Researcher: The target is a bacterial BlaI/MecI/CopY family transcriptional regulator: MKPTDAELEILHVLWANGPSTVRQVHENLSQSRDIGYTTALKLMQIMHEKGLLTRDTDPERNSRSHTYSAAVTEEDTQRGLVDRFVETAFRGSASKLVMQVLGQHKASRQELDEIKDLLSRLDSE

The starting nanobody, numbered sequentially along its chain, is: QLQLVESGGGLVQAGGSMRLSCAASYNIIFLAVGWHRQAPGKQRELVAKILNLLAAYADSVKGRFTISRDNTKNTVYLQMNSLKVEDTAVYYCAAEELSSGEEYWGQGTQVTVSS

Predicted complex (target, then binder):
């Protein structure tokens, strides 16, 4: 599942703020991107159809606005971006990424742990 | 529509330093952003690219060039040290949407390294 940049911004709002209506998401996005309400509505509906968002279905609350939640975690989504970056920058070679970071001698313990996790995911073919 | 504007190029002596800037018209948090260069008569080549904490460098510039970003300014920098005549090129900023492979390019800035 490959979120676009616009979809990632919507997910980012939902990860930060929790379940939100289209209007609430649009208000957040408008602070940094010129996007219309109708465009945000269509994107979030498409994202729900694609399985990127869940939507409340409580028929007892007669709401004119659905509340959406992220159906994918930030961690899994970031892994997908990193996987593609490795493919485009390192031709799918995680070892070149590791050697570049280690050769800099700047990597923190946490950065090293993140690299180990990345390598484990890429090795699990 | 994402706009990328490079600045900071010019003339510099070999062994010198220069910093290029790439200002984006809006938020680039989830894009892979980088620098390419094209020397006269050569094909454009990737110089450096950054996504979050991860930076990649061409072998010819490792240890001399550093890519970084300032998310508060939507700006990516290329710090170029120990410059060589062979670094002379037009330097282009590029951003990539990784899900689609779509690329956005600046107009380029000339860097000339004299001996």
């Amino acid at each position: 599942m490959k979120p676009t940049d616009a979809e990632l911004e919507i997910l980012h709002v939902l990860w930060a703020n929790g379940p939100s209506t289209v209007r609430q998401v649009h208000e957040n996005l408008s602070q940094s991107r010129d996007i219309g309400y109708t465009t945000a509505l269509k994107l979030m509906q498409i994202m729900h159809e694609k399985g990127l968002l869940t939507r409340d279905t409580d028929p007892e609350r007669n709401s004119r606005s659905h509340t959406y939640s992220a159906a994918v975690t930030e961690e899994d989504t970031q892994r997908g971006l990193v996987d593609r970056f490795v493919e485009t920058a390192f031709r799918g070679s995680a070892s070149k990424l590791v050697m570049q970071v280690l050769g800099q001698h700047k990597a923190s313990r946490q950065e090293l742990d993140e690299i180990k996790d990345l390598l484990s995911r890429l090795d699990s073919e | 529509q994402l706009q990328l504007v490079e600045s900071g190029g010019g003339l510099v002596q070999a062994g010198g330093s220069m910093r290029l800037s790439c200002a984006a018209s809006y938020n680039i948090i989830f894009l892979a952003v980088g620098w390419h260069r094209q020397a006269p008569g050569k094909q454009r080549e990737l110089v450096a690219k950054i996504l979050n904490l991860l930076a990649a460098y061409a072998d010819s510039v490792k240890g001399r060039f550093t890519i970084s970003r300032d998310n508060t300014k939507n700006t990516v920098y290329l710090q170029m040290n120990s410059l060589k005549v062979e670094d002379t090129a037009v330097y282009y900023c590029a951003a990539e949407e990784l899900s689609s492979g779509e690329e956005y390019w600046g107009q380029g800035t000339q860097v000339t390294v004299s001996s």

Modeller: All structures and binding effects here are computed estimates that would need confirming by experiment.

Researcher: Does the variant with L53D and L54I, in the binder's CDR2, gain or lose affinity?

Modeller: It loses predicted affinity, so the starting design remains our template, the best so far. L53D adds a negative charge, and L54I moves a side-chain branch nearer the backbone. Neither design is placed reliably on the target, so contacts cannot explain the loss.

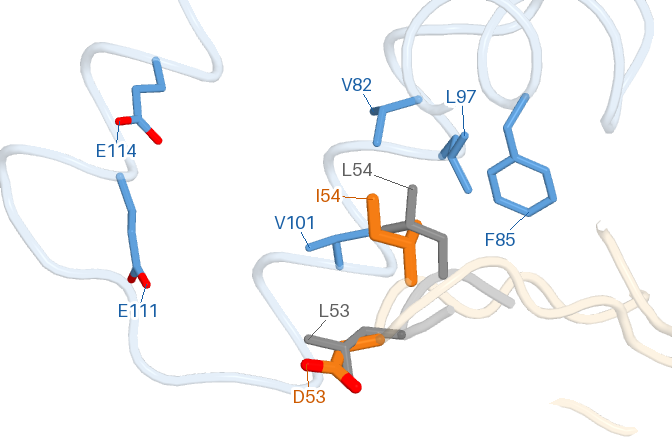
L53D and L54I near target V82, F85 and E111, with old side chains gray, new ones orange and target residues blue. These views use one predicted model apiece and draw its polar contacts as dashes; the description keeps to bonds found in a majority of the models.

Researcher: I only have budget for variants that improve binding. Does A32L with A56T qualify?

Modeller: It doesn't; predicted binding goes down. Two small alanines, in CDR1 and CDR2 respectively, become bulkier. With no dependable model of the complex, I can't blame either one.

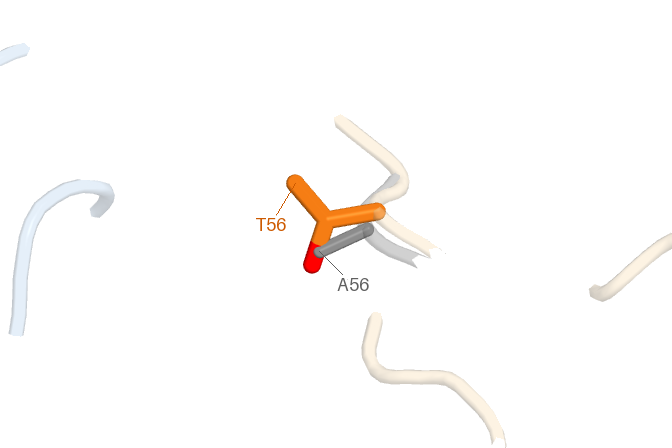
A56T, with the template laid onto the variant's pose and no target residue close enough to draw.

Researcher: Verdict on S99E?

Modeller: Detrimental, by prediction. A small, neutral CDR3 side chain becomes longer and negatively charged, but its partners on the target are uncertain before and after.

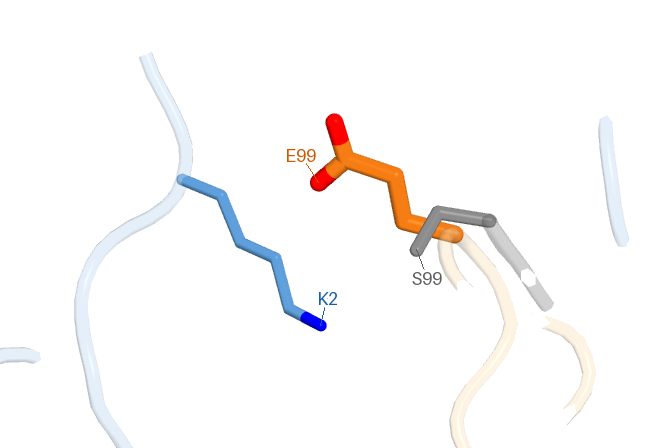
S99E near target K2, with the template laid onto the variant's pose.

Researcher: If the template acquires F30K, which direction would binding move?

Modeller: Downward, the prediction says. CDR1 trades an aromatic ring for a flexible, positive side chain. Losing hydrophobic surface may matter, though neither design docks clearly enough to show it.

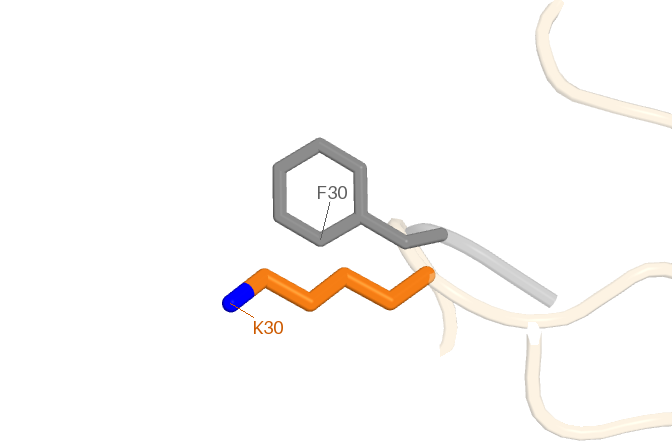
F30K, with the template overlaid on the variant's pose and no target residue within drawing range.

Researcher: Does the variant with I50Q, L54F and S99V bind more tightly than the template?

Modeller: No, it is predicted to bind less tightly. CDR2 exchanges two aliphatic side chains for an amide and a ring, while CDR3 loses a hydroxyl. The binding mode stays unresolved, and the effects can't be separated.

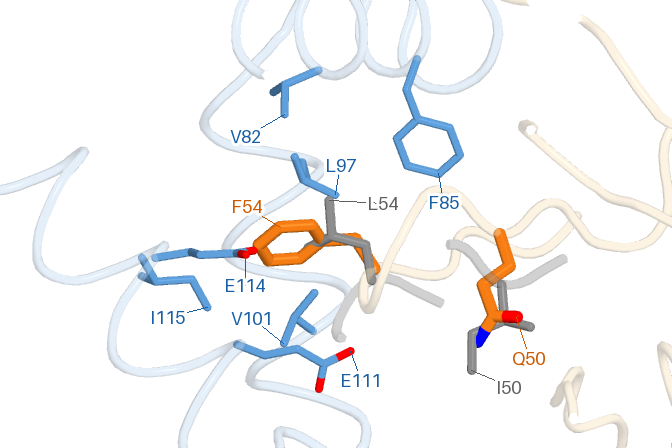
L54F and I50Q near target V82, F85, L97 and V101.

Researcher: Tell me whether the L31F variant gains or loses affinity.

Modeller: It loses computed affinity. This CDR1 position stays hydrophobic but becomes larger and flatter. There are no trustworthy contacts to say why that hurts.

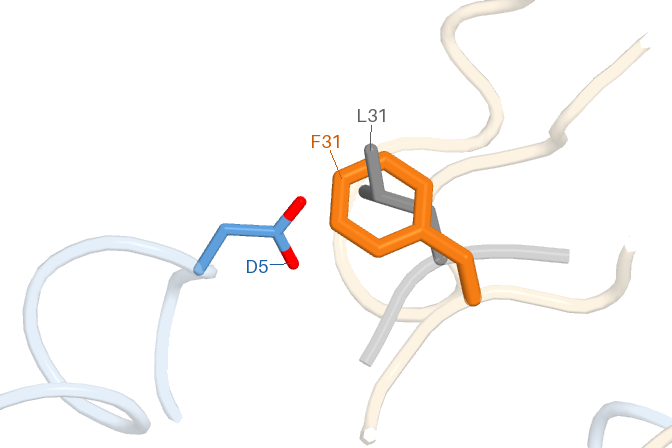
L31F near target D5.

Researcher: Does L54V qualify for my budget?

Modeller: It doesn't; modelled binding goes down. Valine shortens this CDR2 side chain. Leucine's reach may be useful, but that is an inference without a settled pose.

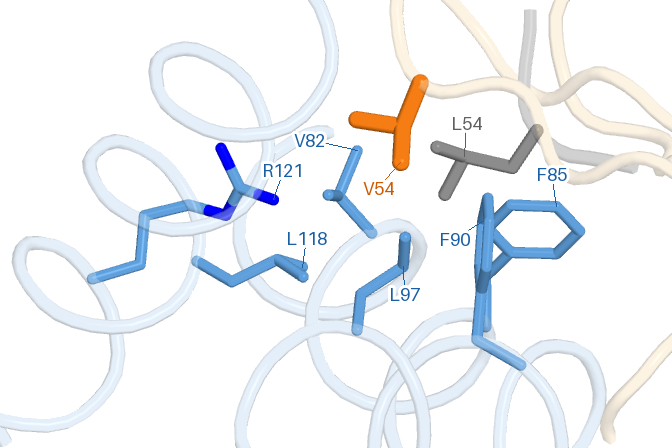
L54V near target V82, F85, F90 and L97.

Researcher: Verdict on I50L, Y57T and E97Y together?

Modeller: Predicted to be detrimental. CDR2 has one hydrophobic side chain reshaped and loses a ring, while CDR3 gains a ring in place of an acid. The complex is too uncertain to assign a cause.

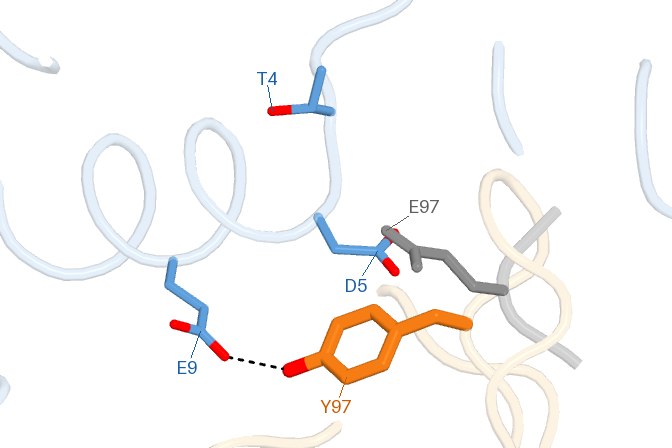
E97Y near target T4, D5 and E9.

Researcher: Suppose the template acquires A32F, L51N and L54V. Which way would binding move?

Modeller: It is expected to move downward. CDR1 gains bulk and CDR2 loses hydrophobic surface. L54V is unfavorable alone and may contribute, but no reliable contacts clarify the other two substitutions.

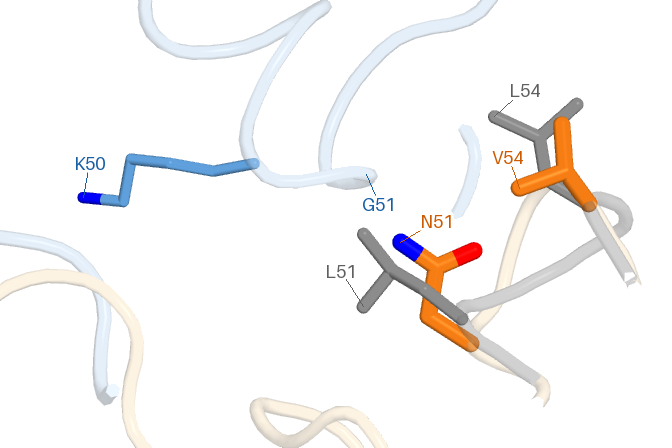
L51N and L54V near target K50 and G51, with the template laid onto the variant's pose.

Researcher: Does the L51T variant bind more tightly than the template?

Modeller: No, less tightly in the prediction. Threonine is shorter and more polar, so this CDR2 position may prefer a larger hydrophobic residue, though the binder's placement remains doubtful.

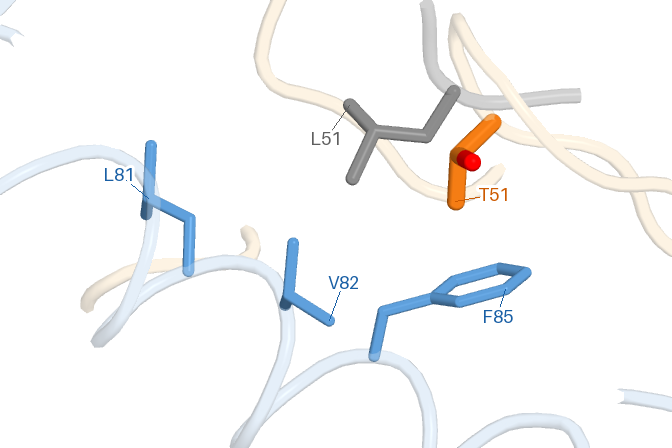
L51T near target L81, V82 and F85.

Researcher: Does A56S with L98Q gain or lose affinity?

Modeller: It loses predicted affinity, and the template is still the starting design. Both substitutions add polarity, in CDR2 and CDR3 respectively. Neither model offers a credible interface to explain the result.

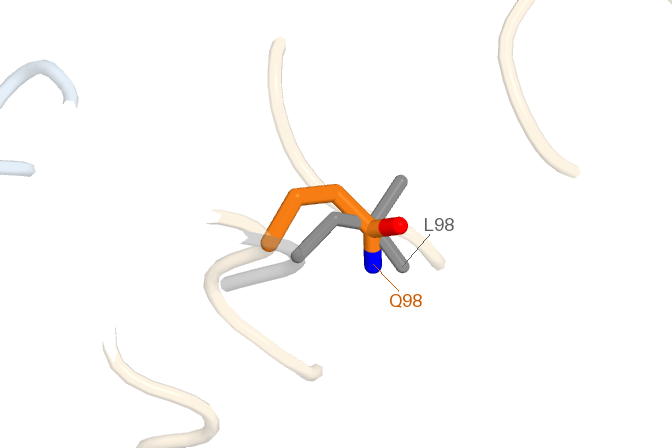
L98Q, with the template overlaid on the variant's pose and no target residue near enough to show.

Researcher: Does I29R qualify for my budget?

Modeller: It qualifies; predicted binding goes up sharply, and this variant becomes the template. With isoleucine at this CDR1 position, the binder has no well-defined placement. With arginine it has one, in which R29 forms a salt bridge with target E9 and lies against target H12.

Those residues sit about a turn apart on a helix. Arginine's length and flat, positive tip suit an acid beside a ring, so it plausibly anchors the loop as isoleucine cannot.

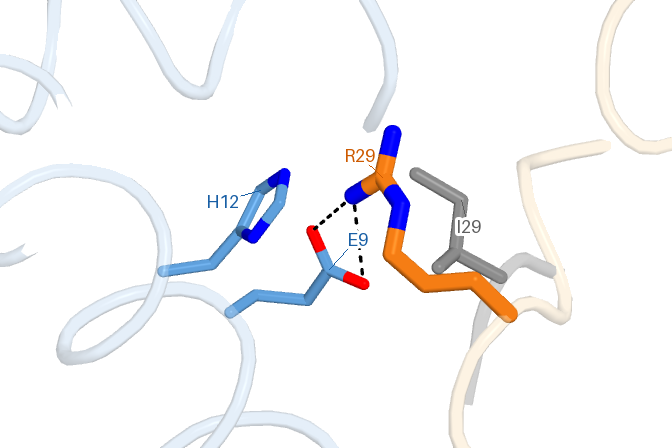
I29R with target E9 and H12.

Researcher: Verdict on L53D with S99F?

Modeller: Beneficial, by prediction, and both are carried forward. In CDR2, L53 rests against target A107 and E111. D53 instead touches and hydrogen-bonds to target H105, and its backbone bonds to that of target L102.

In CDR3, S99 touches target K2 and hydrogen-bonds to the backbone of target P3. F99 gives up that bond but spreads across target K2, P3, L8, G80 and L81, a largely nonpolar patch suited to a ring. Binder E97 loses contact with target T4. Covering that patch may drive the gain, but neither substitution is isolated, and L53D also appears in the unfavorable pairing with L54I.

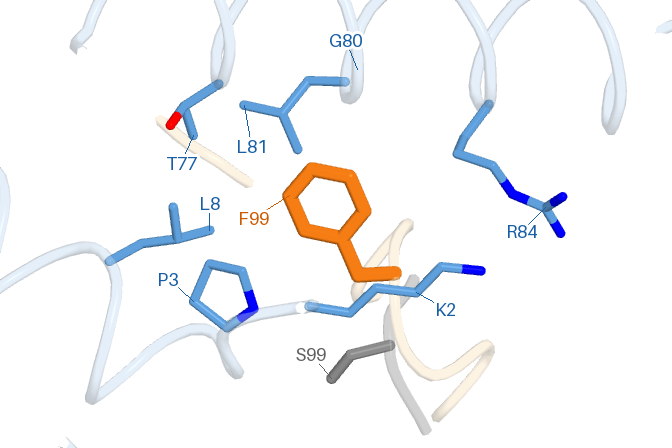
S99F with target K2, P3, L8, G80 and L81.

Researcher: If the template acquires Y26Q, E97N and S100I, where would binding move?

Modeller: Upward, the prediction says, making this the new template. In CDR1, Y26 leans on target R33, which Q26 only grazes. In CDR3, E97 lies against target D5 and bonds to its backbone, putting two acids together. Neutral N97 hydrogen-bonds to target D5 and the backbone of target P3. S100 has no consistent partner, whereas I100 meets target K2 and T4.

Elsewhere, binder R29 gains a hydrogen bond to target H12, and binder Y104 gains one to target D5. Against that, binder E102 brings its negative charge near D5, and binder L31 and L98 lose touch with target D5 and L81, respectively. Better polar pairing and added packing may outweigh those costs, but the credit belongs to the set.

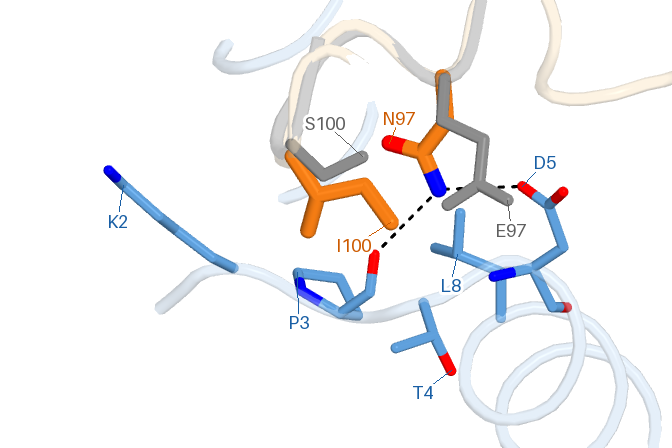
E97N and S100I with target K2, P3, T4 and D5.

Researcher: Does the variant with L51I, L54H and Y57R bind more tightly than the template?

Modeller: No, it is predicted to bind far less tightly, so the template stays. All three lie in CDR2. In the template, L51 nestles against target L81, V82 and F85, and L54 against target V82, F85 and V101. Y57 touches target Q100 and pairs its backbone with target V98.

The variant no longer docks convincingly, so its contacts are unknown. Altered branching, a polar ring and a new charge may disrupt this hydrophobic cluster and the adjoining strand. That would fit the earlier losses with L51T and L54V.

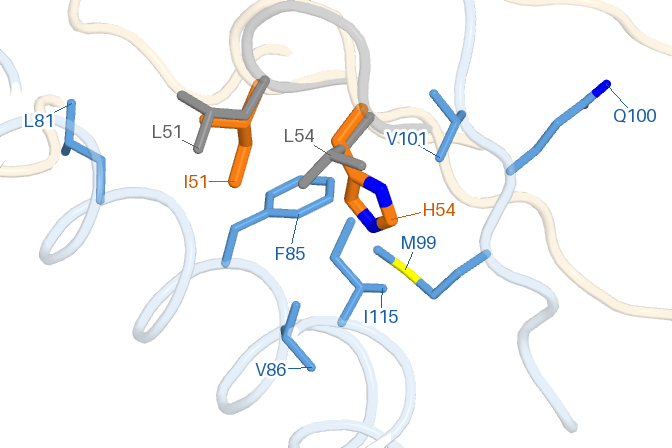
L54H and L51I near target L81, F85 and V101, with the variant laid onto the template's pose.

Researcher: Tell me whether the N52L, F99N and I100S variant gains or loses affinity.

Modeller: It loses a great deal of predicted affinity and is not kept. In CDR2, N52 hydrogen-bonds to target Q78, while L52 can only rest against it. In CDR3, F99 now covers target K2, P3, L8, T77, G80, L81 and R84. N99 keeps just K2 and P3, adding a bond to the latter's backbone. S100 loses isoleucine's hold on target K2 and T4.

Binder F30 and D59 also lose packing with target W15 and K96, respectively, and binder N97 loses its bond to target P3, although binder L31 regains target D5. Reduced nonpolar coverage and the missing Q78 bond could both contribute.

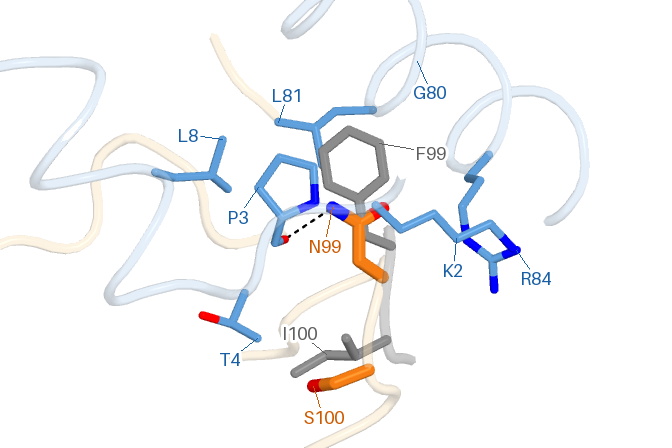
F99N and I100S with target K2, P3, T4, L8 and L81.

Researcher: Does N52L with N97H qualify for my budget?

Modeller: It doesn't; computed binding falls steeply, and the template stands. L52 again replaces the hydrogen bond to target Q78 with simple contact. In CDR3, H97 lies against target T4 and D5 and bonds to the D5 backbone, replacing asparagine's bonds to D5 and the P3 backbone.

Binder L51 slips off target V82, and binder I100 off target K2. Binder L98 regains target L81 and binder E102 leaves target D5, apparently without compensating. Small amides may fit these polar sites better. N52L is suspect in two large losses, but never appears alone.

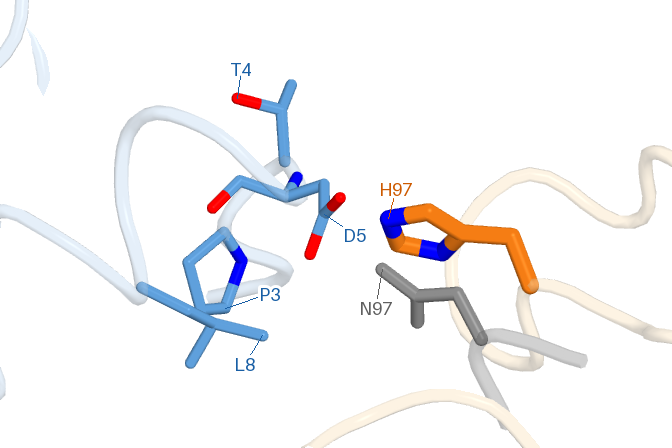
N97H with target P3, T4, D5 and L8.

Researcher: Verdict on N27D with L98T?

Modeller: Strongly detrimental, by prediction, so neither is kept. In CDR1, N27 just brushes target E9, while D27 has no stable partner. In CDR3, L98 contacts target R84 and F85, but the shorter T98 reaches only R84.

Binder R29 also loses its salt bridge with target E9. A new acid nearby might disturb that pair, and losing F85 might loosen CDR3; this variant cannot distinguish the two.

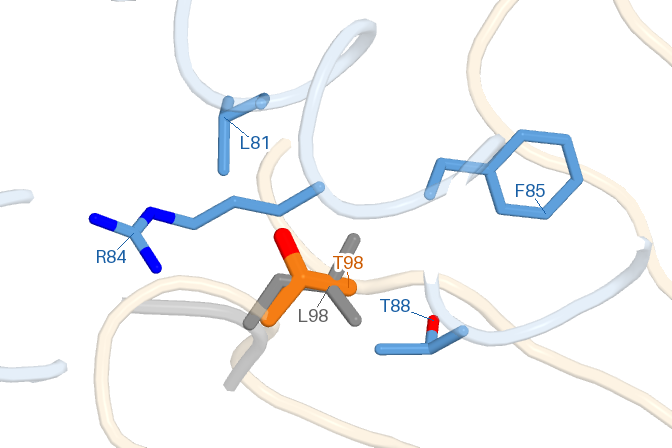
L98T with target L81, R84, F85 and T88.

Researcher: Which design comes out best overall?

Modeller: The one carrying Y26Q, I29R, L53D, E97N, S99F and S100I. It has a confidently modelled interface and is predicted to bind far better than the start: QLQLVESGGGLVQAGGSMRLSCAASQNIRFLAVGWHRQAPGKQRELVAKILNDLAAYADSVKGRFTISRDNTKNTVYLQMNSLKVEDTAVYYCAAENLFIGEEYWGQGTQVTVSS

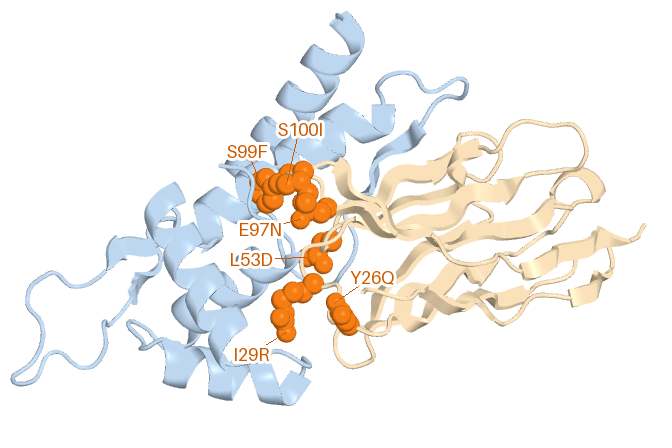
The whole final complex, with the target pale blue, the binder pale orange and side chains that differ from the start as orange spheres.

Researcher: What does this target want from a binder?

Modeller: The predictions favor arginine at binder position 29, facing target E9 and H12, the only gain traced to a single substitution. They also favor hydrophobic coverage of the target's helices: aromatic F30 and F99 around target L8 and L81, and leucines at 51, 54 and 98 around target F85. Binder I100 adds contact with target K2 and T4.

Around that core, the favored design has small amides, with N52 bonding to target Q78 and N97 to target P3 and D5, though the evidence comes from combined substitutions. Binder D53, A55, Y57 and D59 pair backbone to backbone with target L102, Q100, V98 and K96, respectively, so that strand geometry seems worth preserving.

The predictions argue against shortening those leucines or making them polar, replacing the aromatic rings with polar groups, and putting phenylalanine at 31. More tentatively, they disfavor leucine at 52, histidine at 97 and an acid at 27, close to the salt bridge between binder R29 and target E9.